# Mutational Analysis of a Nanobody Against FadM

The target is the long-chain acyl-CoA thioesterase FadM.

Target sequence: MPFRTEIKVRGYHLDLYGHVNNARYLEFLEEARWGMMESHGDLPWFMQQRYALVVSRIDINYRRPATMGDVIVVETEMARLEERACIVAQRIVRADNGKVVAEAEVTIAVVHPQTPGALAMTGEIADRFNALAQAAQA

Starting nanobody, numbered sequentially along the chain: QLQLVESGGGLVQAGGSLRLSCTASGSYYGAGWFRQGPGKEREFVAYISSRSGSTYYADSVKGRFTISRDNAKNTLYLQMNSLKSEDTAVYYCAADENKNFLLDVWGKGTRVTVSS

Predicted structure:
Amino acid sequence: MPFRTEIKVRGYHLDLYGHVNNARYLEFLEEARWGMMESHGDLPWFMQQRYALVVSRIDINYRRPATMGDVIVVETEMARLEERACIVAQRIVRADNGKVVAEAEVTIAVVHPQTPGALAMTGEIADRFNALAQAAQA
Amino acid sequence: QLQLVESGGGLVQAGGSLRLSCTASGSYYGAGWFRQGPGKEREFVAYISSRSGSTYYADSVKGRFTISRDNAKNTLYLQMNSLKSEDTAVYYCAADENKNFLLDVWGKGTRVTVSS
């Protein structure tokens, strides 16, 4: 099952039209990825290795607005590994009816302070992300 | 910039207890403790998330060490119980200022010596 993060929409999330501002959805996606990594990501290992996780791309589609008082759920799962990145799939749905508010694919690279560029998705790094994918399917 | 100041280190007999403190000058997304023993590389000890309050420990300290924080004092604690000679190290407080899980702000450390 995907990792699930519940968010209550508040007044400070809204634009002048009474709908969640498009940039706020990116913050909801980030909160959910942070929650997934804290719950299942083996953060002690990443911290020991001094690996940082950085977003290099977000591809998002906005399907429906959300407004004050709505409860939305961010569903997060590992979609696939690429040579130097992992792709995280995220969906935002309404808690009350399951209708899709937004969908995204987020590209995450692993970096180290002493090494230029994104690290290869091999070895122990790949093992950690594959473990996240396995946990979501169980 | 975020500053971290550790205190509470000292000499303690094996089996004893000690509490380390780390006071922060500002906000962070998570913080933890690392240690460096004689002739060893710096190793992870414990972490606490500012977002969720979830705690994480190295296997070598689970059940003996407890990380906690006091938000009012902006202070991180490491309660160390059942100390062993292997716990002798300089202990560093570290924090994630940039929300990328890299603990890139470090204190200067506080020395803990566990004698037999």
């Amino acid at each position: 099952m995907p990792f699930r993060t519940e968010i209550k929409v508040r007044g400070y999330h809204l634009d002048l039209y009474g709908h969640v501002n498009n940039a706020r959805y990116l913050e909801f996606l980030e909160e959910a990825r942070w929650g997934m990594m804290e719950s299942h990501g083996d953060l002690p290992w990443f911290m020991q290795q001094r690996y940082a996780l950085v977003v290099s791309r977000i591809d998002i589609n906005y399907r429906r607005p959300a407004t004050m008082g709505d409860v939305i759920v961010v569903e997060t799962e590992m979609a696939r590994l690429e040579e130097r990145a992992c792709i995280v799939a995220q969906r935002i749905v309404r808690a009350d009816n399951g209708k899709v508010v937004a969908e995204a694919e987020v590209t995450i690279a692993v970096v180290h302070p002493q090494t230029p560029g994104a690290l290869a998705m091999t070895g122990e790094i790949a093992d950690r992300f594959n473990a996240l994918a396995q946990a979501a399917q169980a | 910039q975020l500053q971290l100041v550790e205190s509470g280190g000292g000499l303690v007999q094996a089996g004893g207890s000690l509490r380390l403190s780390c006071t922060a000058s500002g906000s962070y997304y998570g913080a933890g403790w690392f240690r460096q023993g004689p002739g060893k590389e710096r190793e992870f000890v414990a972490y606490i998330s500012s977002r969720s309050g979830s705690t994480y420990y190295a296997d070598s300290v689970k059940g003996r060490f407890t990380i906690s924080r006091d938000n009012a004092k902006n202070t991180l604690y490491l309660q160390m119980n059942s100390l062993k000679s292997e716990d002798t190290a300089v202990y560093y407080c570290a924090a994630d200022e940039n929300k990328n899980f890299l603990l890139d702000v470090w204190g200067k450390g506080t020395r803990v010596t566990v004698s037999s």

All structures and binding effects described here are predicted by computation, and none comes from an experiment.

## The framework face and its surroundings

The first candidate carries Tyr47→Trp + Arg51→His. In the starting nanobody, which serves as the initial working design, Tyr47 rests against target Met47, while Arg51 forms a salt bridge with target Glu31 and lies against target Trp34. The predicted effect is strongly negative. No reliable binding geometry emerges, and this pair alone cannot show which mutation is responsible.

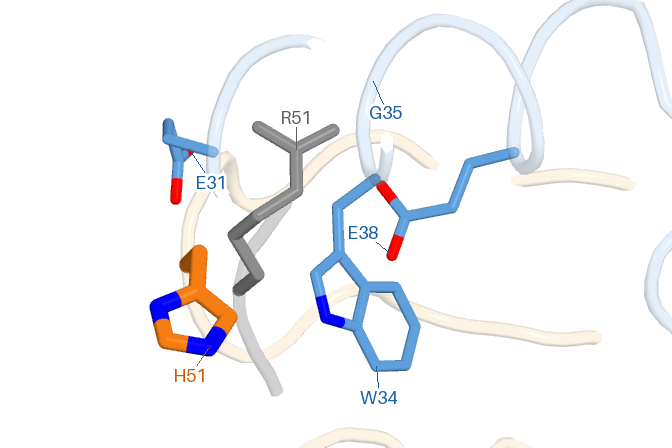
Arg51→His near target Glu31, Trp34 and Glu38, with the old side chain in gray, the new one in orange and target residues in blue. Throughout, dashed lines are the polar contacts of just the one model drawn; the description keeps to bonds found in a majority of the models.

Leu103→Tyr replaces a binder residue that only grazes target Met47 and Arg50. This candidate is far inferior by the score. Its placement on FadM is uncertain, possibly because a rigid phenol ring fits poorly where leucine sat.

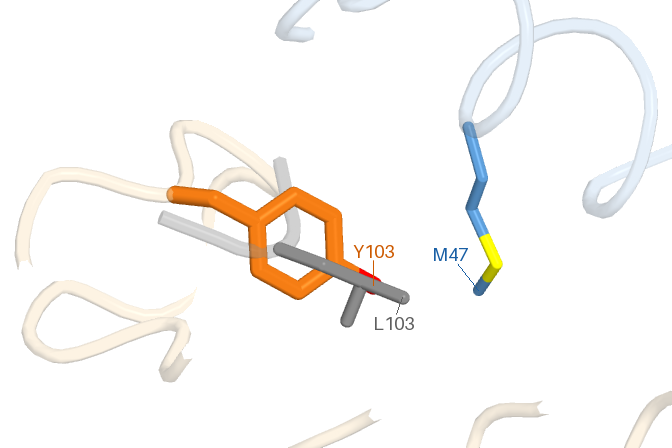
Leu103→Tyr beside target Met47.

Leu103→Phe puts a ring without a hydroxyl in place of the same light contacts. It is computed to be unfavorable, though less severely. Phe103 finds no lasting partner, and neighboring binder Leu102 loses its contact with target Arg50. Together, the two substitutions suggest that aromatic bulk disturbs this stretch of the loop.

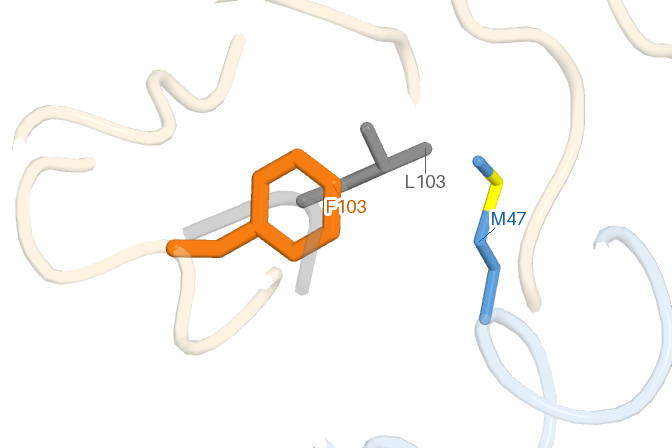
Leu103→Phe beside target Met47.

Tyr47→Trp, now alone, enlarges the binder ring that meets target Met47. By the model, this candidate is much less likely to bind. The complex has no dependable arrangement even with binder Arg51 intact. Aromatic rings generally pair well with methionine, so the indole's size or shape may be the obstacle.

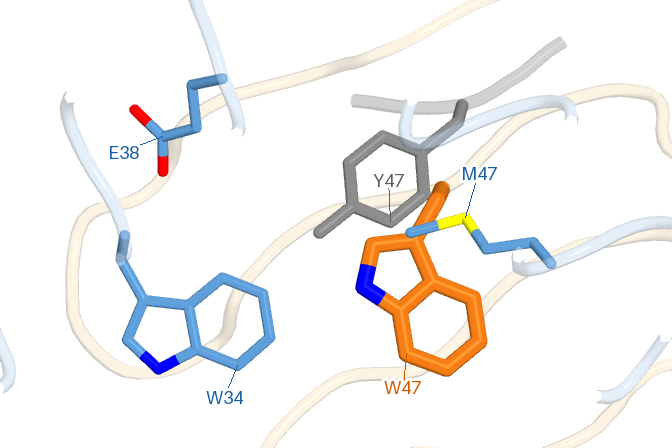
Tyr47→Trp with target Trp34, Glu38 and Met47.

## Around the CDR3 contacts

Lys99→Tyr alters the binder's third complementarity-determining region (CDR3), where lysine pairs with target Glu30 and leans on target Trp34. The mutation is computed to be highly unfavorable. No trustworthy pose is available to inspect, leaving both the lost charge and the added ring as possible causes.

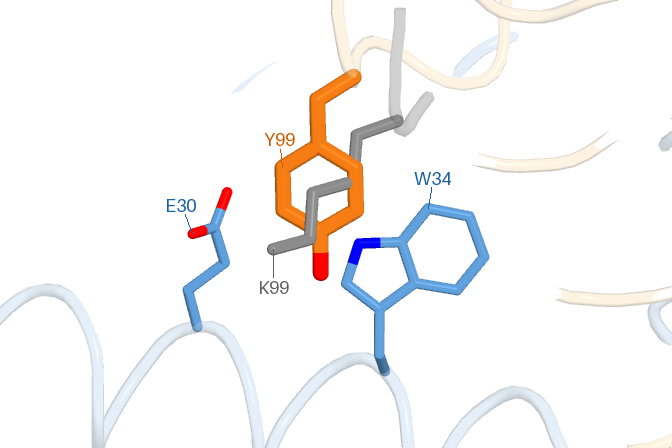
Lys99→Tyr near target Glu30 and Trp34.

Tyr47→Met + Asn100→Ile changes two sites. Binder Tyr47 touches target Met47, while binder Asn100 sits against target Ala52 and shares a backbone-to-backbone hydrogen bond with target Leu53. By the score, the pair is greatly inferior to the working design. The binding mode is unresolved, and losing the ring cannot be separated from adding a branched side chain to the loop.

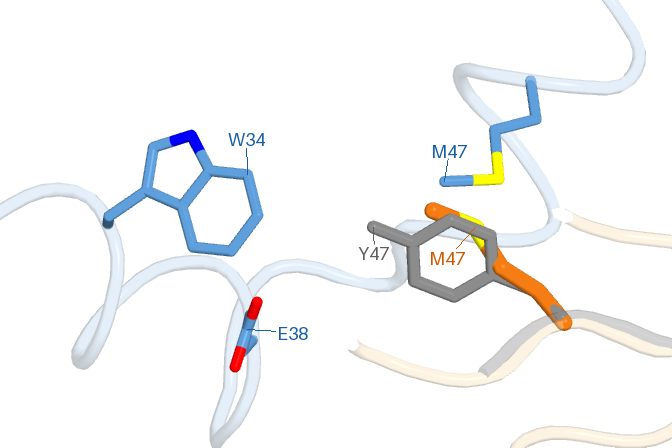
Tyr47→Met, laid onto the earlier design's pose, near target Trp34, Glu38 and Met47.

Asn100→Tyr changes only the residue adjoining target Ala52 and Leu53. Its predicted effect is large and negative, and the nanobody cannot be placed with confidence. Although tyrosine has the same backbone groups, its bulk may keep the two main chains from approaching closely enough to bond.

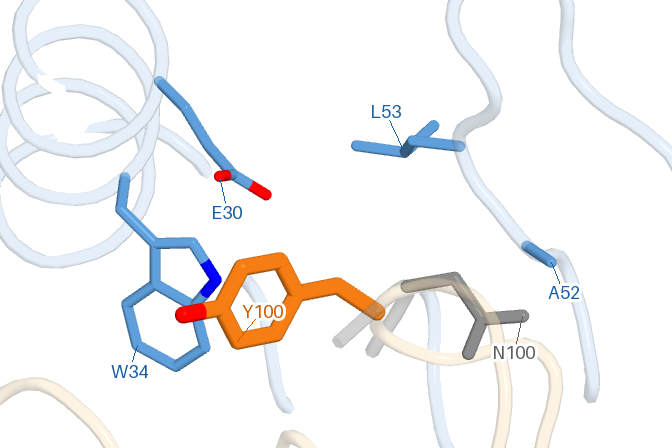
Asn100→Tyr among target Glu30, Trp34, Ala52 and Leu53.

Phe101→Pro removes a binder ring nestled among target Trp34, Met37, Leu43 and Leu53. Binding becomes far less likely, by the model, and no convincing complex forms. Proline probably covers too little of this hydrophobic patch, and its constrained backbone may also distort the loop.

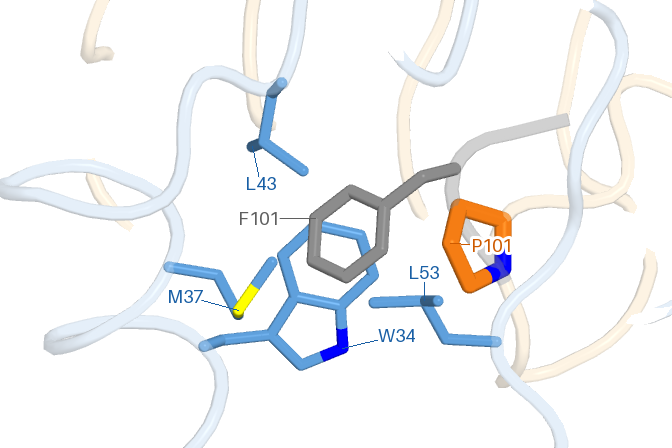
Phe101→Pro among target Trp34, Met37, Leu43 and Leu53.

Arg51→Asn + Leu102→Val shortens two binder side chains. The arginine reaches target Glu31 and Trp34, and the leucine contacts target Arg50, Ala52 and Pro113. The combination is computed to be very unfavorable. Its contacts cannot be assigned reliably, so a missing salt bridge, looser packing or both could be responsible.

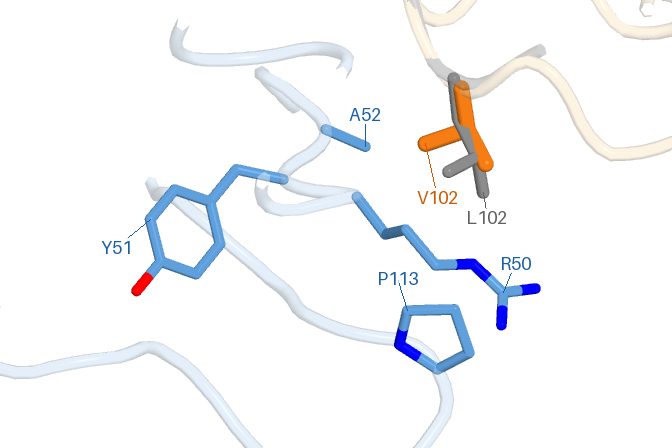
Leu102→Val near target Arg50, Tyr51, Ala52 and Pro113.

Tyr28→Ser + Lys99→Gly trims a binder tyrosine with no stable target contact and removes the lysine side chain that meets target Glu30 and Trp34. The predicted effect is positive, and both mutations enter the working design. Ser28 also lacks a steady partner, while Gly99 merely brushes target Trp34, so the contacts do not explain the gain. Glycine might let the loop settle more comfortably, but neither mutation can be credited separately. The salt bridge to target Glu30 appears dispensable in this setting.

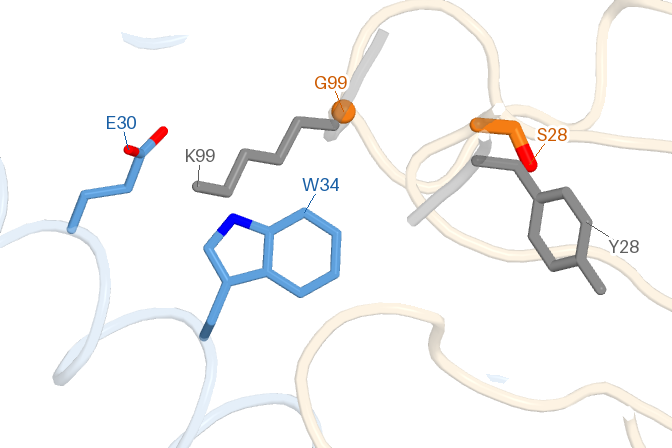
Tyr28→Ser + Lys99→Gly, with target Glu30 and Trp34.

Ser28→Tyr + Phe101→Tyr restores tyrosine at a noncontacting binder position and adds a hydroxyl to the ring that now touches target Trp34, Met37, Leu43, Met47 and Leu53. Against the new working design, it is far inferior by the score. Tyr28 remains unengaged, and Tyr101 keeps the ring's other partners but loses target Met47. Burying a hydroxyl among nonpolar groups is a plausible cost, although the reversal at position 28 may contribute.

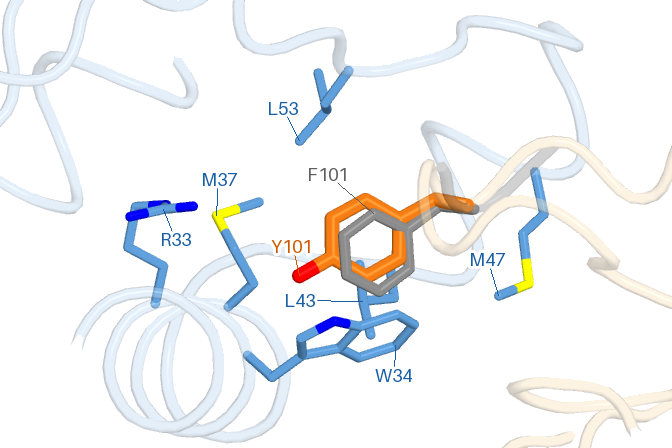
Phe101→Tyr among target Trp34, Met37, Leu43, Met47 and Leu53.

Gly99→Tyr introduces a large side chain where the binder only skims target Trp34. The model rates this candidate much less likely to bind and gives it no settled orientation. Tyrosine has now fared poorly in place of both lysine and glycine. Since glycine has no charge to lose, the ring's bulk is the likelier common cause.

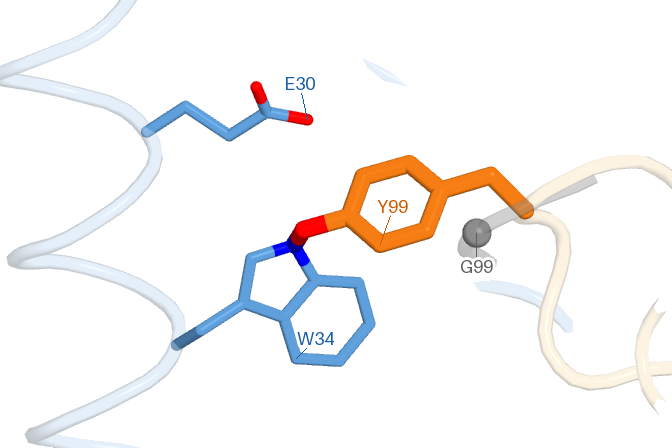
Gly99→Tyr near target Glu30 and Trp34.

## The acidic helix face and nearby binder positions

Ser52→Arg replaces a binder serine in CDR2 that hydrogen-bonds to target Glu38. The predicted effect is sharply negative, with no well-defined complex. A positive charge might seem suited to glutamate, but arginine is probably too long to reproduce the serine's close-range bond.

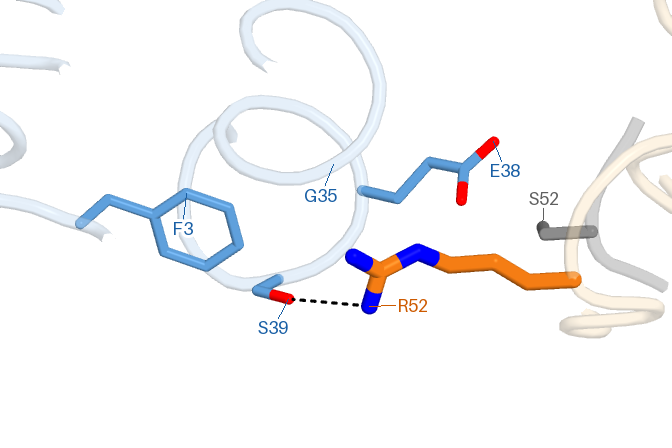
Ser52→Arg near target Phe3, Gly35, Glu38 and Ser39.

Tyr47→Trp recurs at the contact with target Met47, this time in a binder carrying Ser28 and Gly99. It is again computed to be strongly unfavorable and again leaves the pose uncertain. The repetition suggests a local constraint that the loop mutations do not relieve.

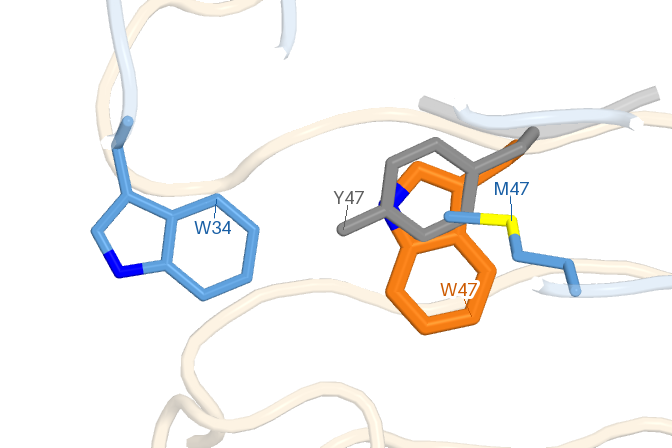
Tyr47→Trp beside target Trp34 and Met47.

Ala31→Leu enlarges a binder residue in the CDR1 region that has no persistent contact with FadM. The candidate is superior by the score and becomes the working design. Leu31 has no persistent contact either, so the interface offers no direct explanation. Better packing within the nanobody is one possibility.

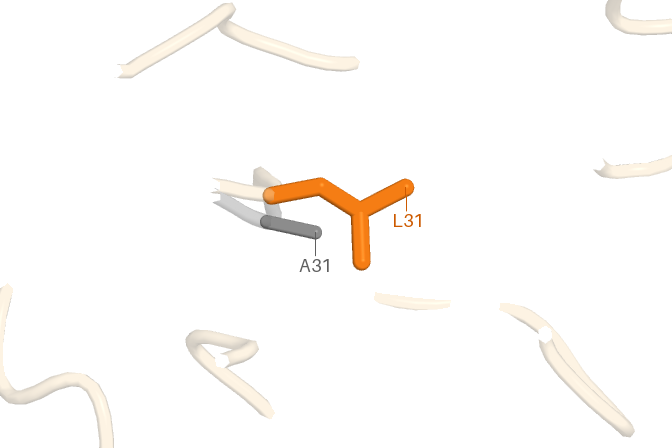
Ala31→Leu, with no target residue near enough to be drawn.

Arg51→Asn, on its own, replaces the binder residue that pairs with target Glu31 and rests on target Trp34. By the model, binding is much less likely. Asn51 makes no salt bridge and only glances the tryptophan. The position therefore seems to need arginine's reach and charge, consistent with the earlier paired candidates containing histidine or asparagine here.

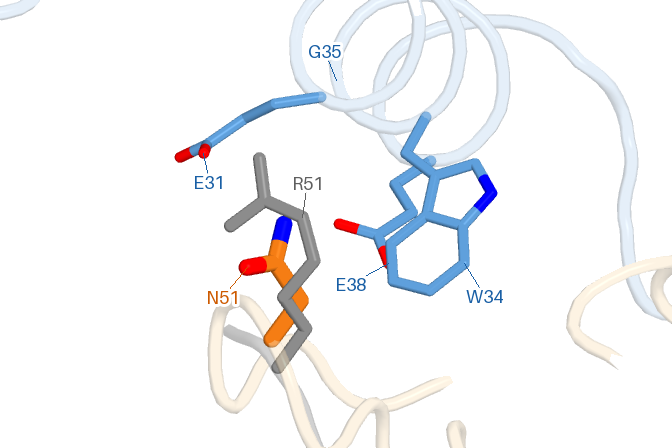
Arg51→Asn near target Glu31, Trp34 and Glu38.

Ser54→Lys lengthens a binder side chain that scarcely reaches target Glu38. The mutation is computed to be favorable and is retained. Lys54 now lies against the glutamate, probably thanks to its longer chain. Its positive charge may also suit this acidic surface, although no salt bridge is predicted.

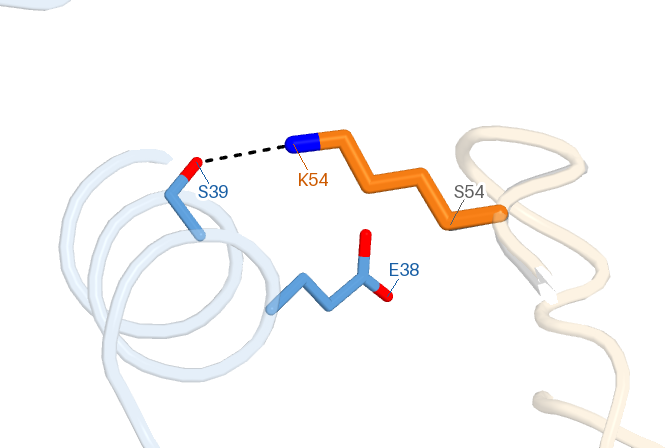
Ser54→Lys beside target Glu38 and Ser39.

## The interface as a whole

The best design carries Tyr28→Ser + Ala31→Leu + Ser54→Lys + Lys99→Gly. It is far superior to the starting nanobody by the score, and its interface is predicted with confidence.

Final sequence: QLQLVESGGGLVQAGGSLRLSCTASGSSYGLGWFRQGPGKEREFVAYISSRSGKTYYADSVKGRFTISRDNAKNTLYLQMNSLKSEDTAVYYCAADENGNFLLDVWGKGTRVTVSS

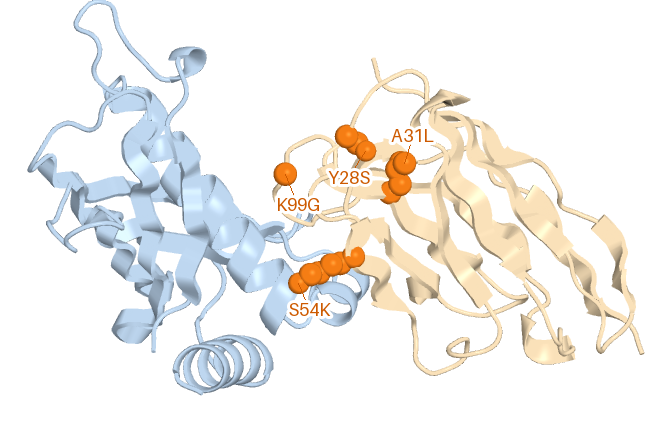
The whole final complex, with FadM in pale blue, the nanobody in pale orange and side chains that differ from the start as orange spheres.

The predictions favor a binder that covers FadM's hydrophobic patch with closely fitted side chains. At its center, binder Phe101 supplies a nonpolar ring for target Trp34, Met37, Leu43, Met47 and Leu53. On either side, a compact Asn100 bonds to the backbone of target Leu53, and Leu102 meets target Arg50, Ala52 and Pro113. Binder Tyr47 and Leu103 gather around target Met47, together with Phe34 and Phe44. These two phenylalanines remain untested, as do binder Tyr29 against target Trp34 and the backbone hydrogen bonds from binder Arg42 and Phe44 to target Gln48.

Along the acidic helix, the favored binder has a long, positive Arg51 for target Glu31. It surrounds target Glu38 with small hydroxyl side chains at Ser49 and Ser52, the longer Lys54, and Tyr56, which bonds to the glutamate's backbone. The predictions also favor Ser28 and Gly99 as a pair, and Leu31, although these binder residues make little or no target contact.

The changes to avoid in the binder, by the model, are tryptophan at 47, asparagine at 51, arginine at 52, tyrosine at 99 or 100, proline and possibly tyrosine at 101, and phenylalanine or tyrosine at 103. Across this series, added aromatic bulk at the interface is consistently predicted to be unfavorable.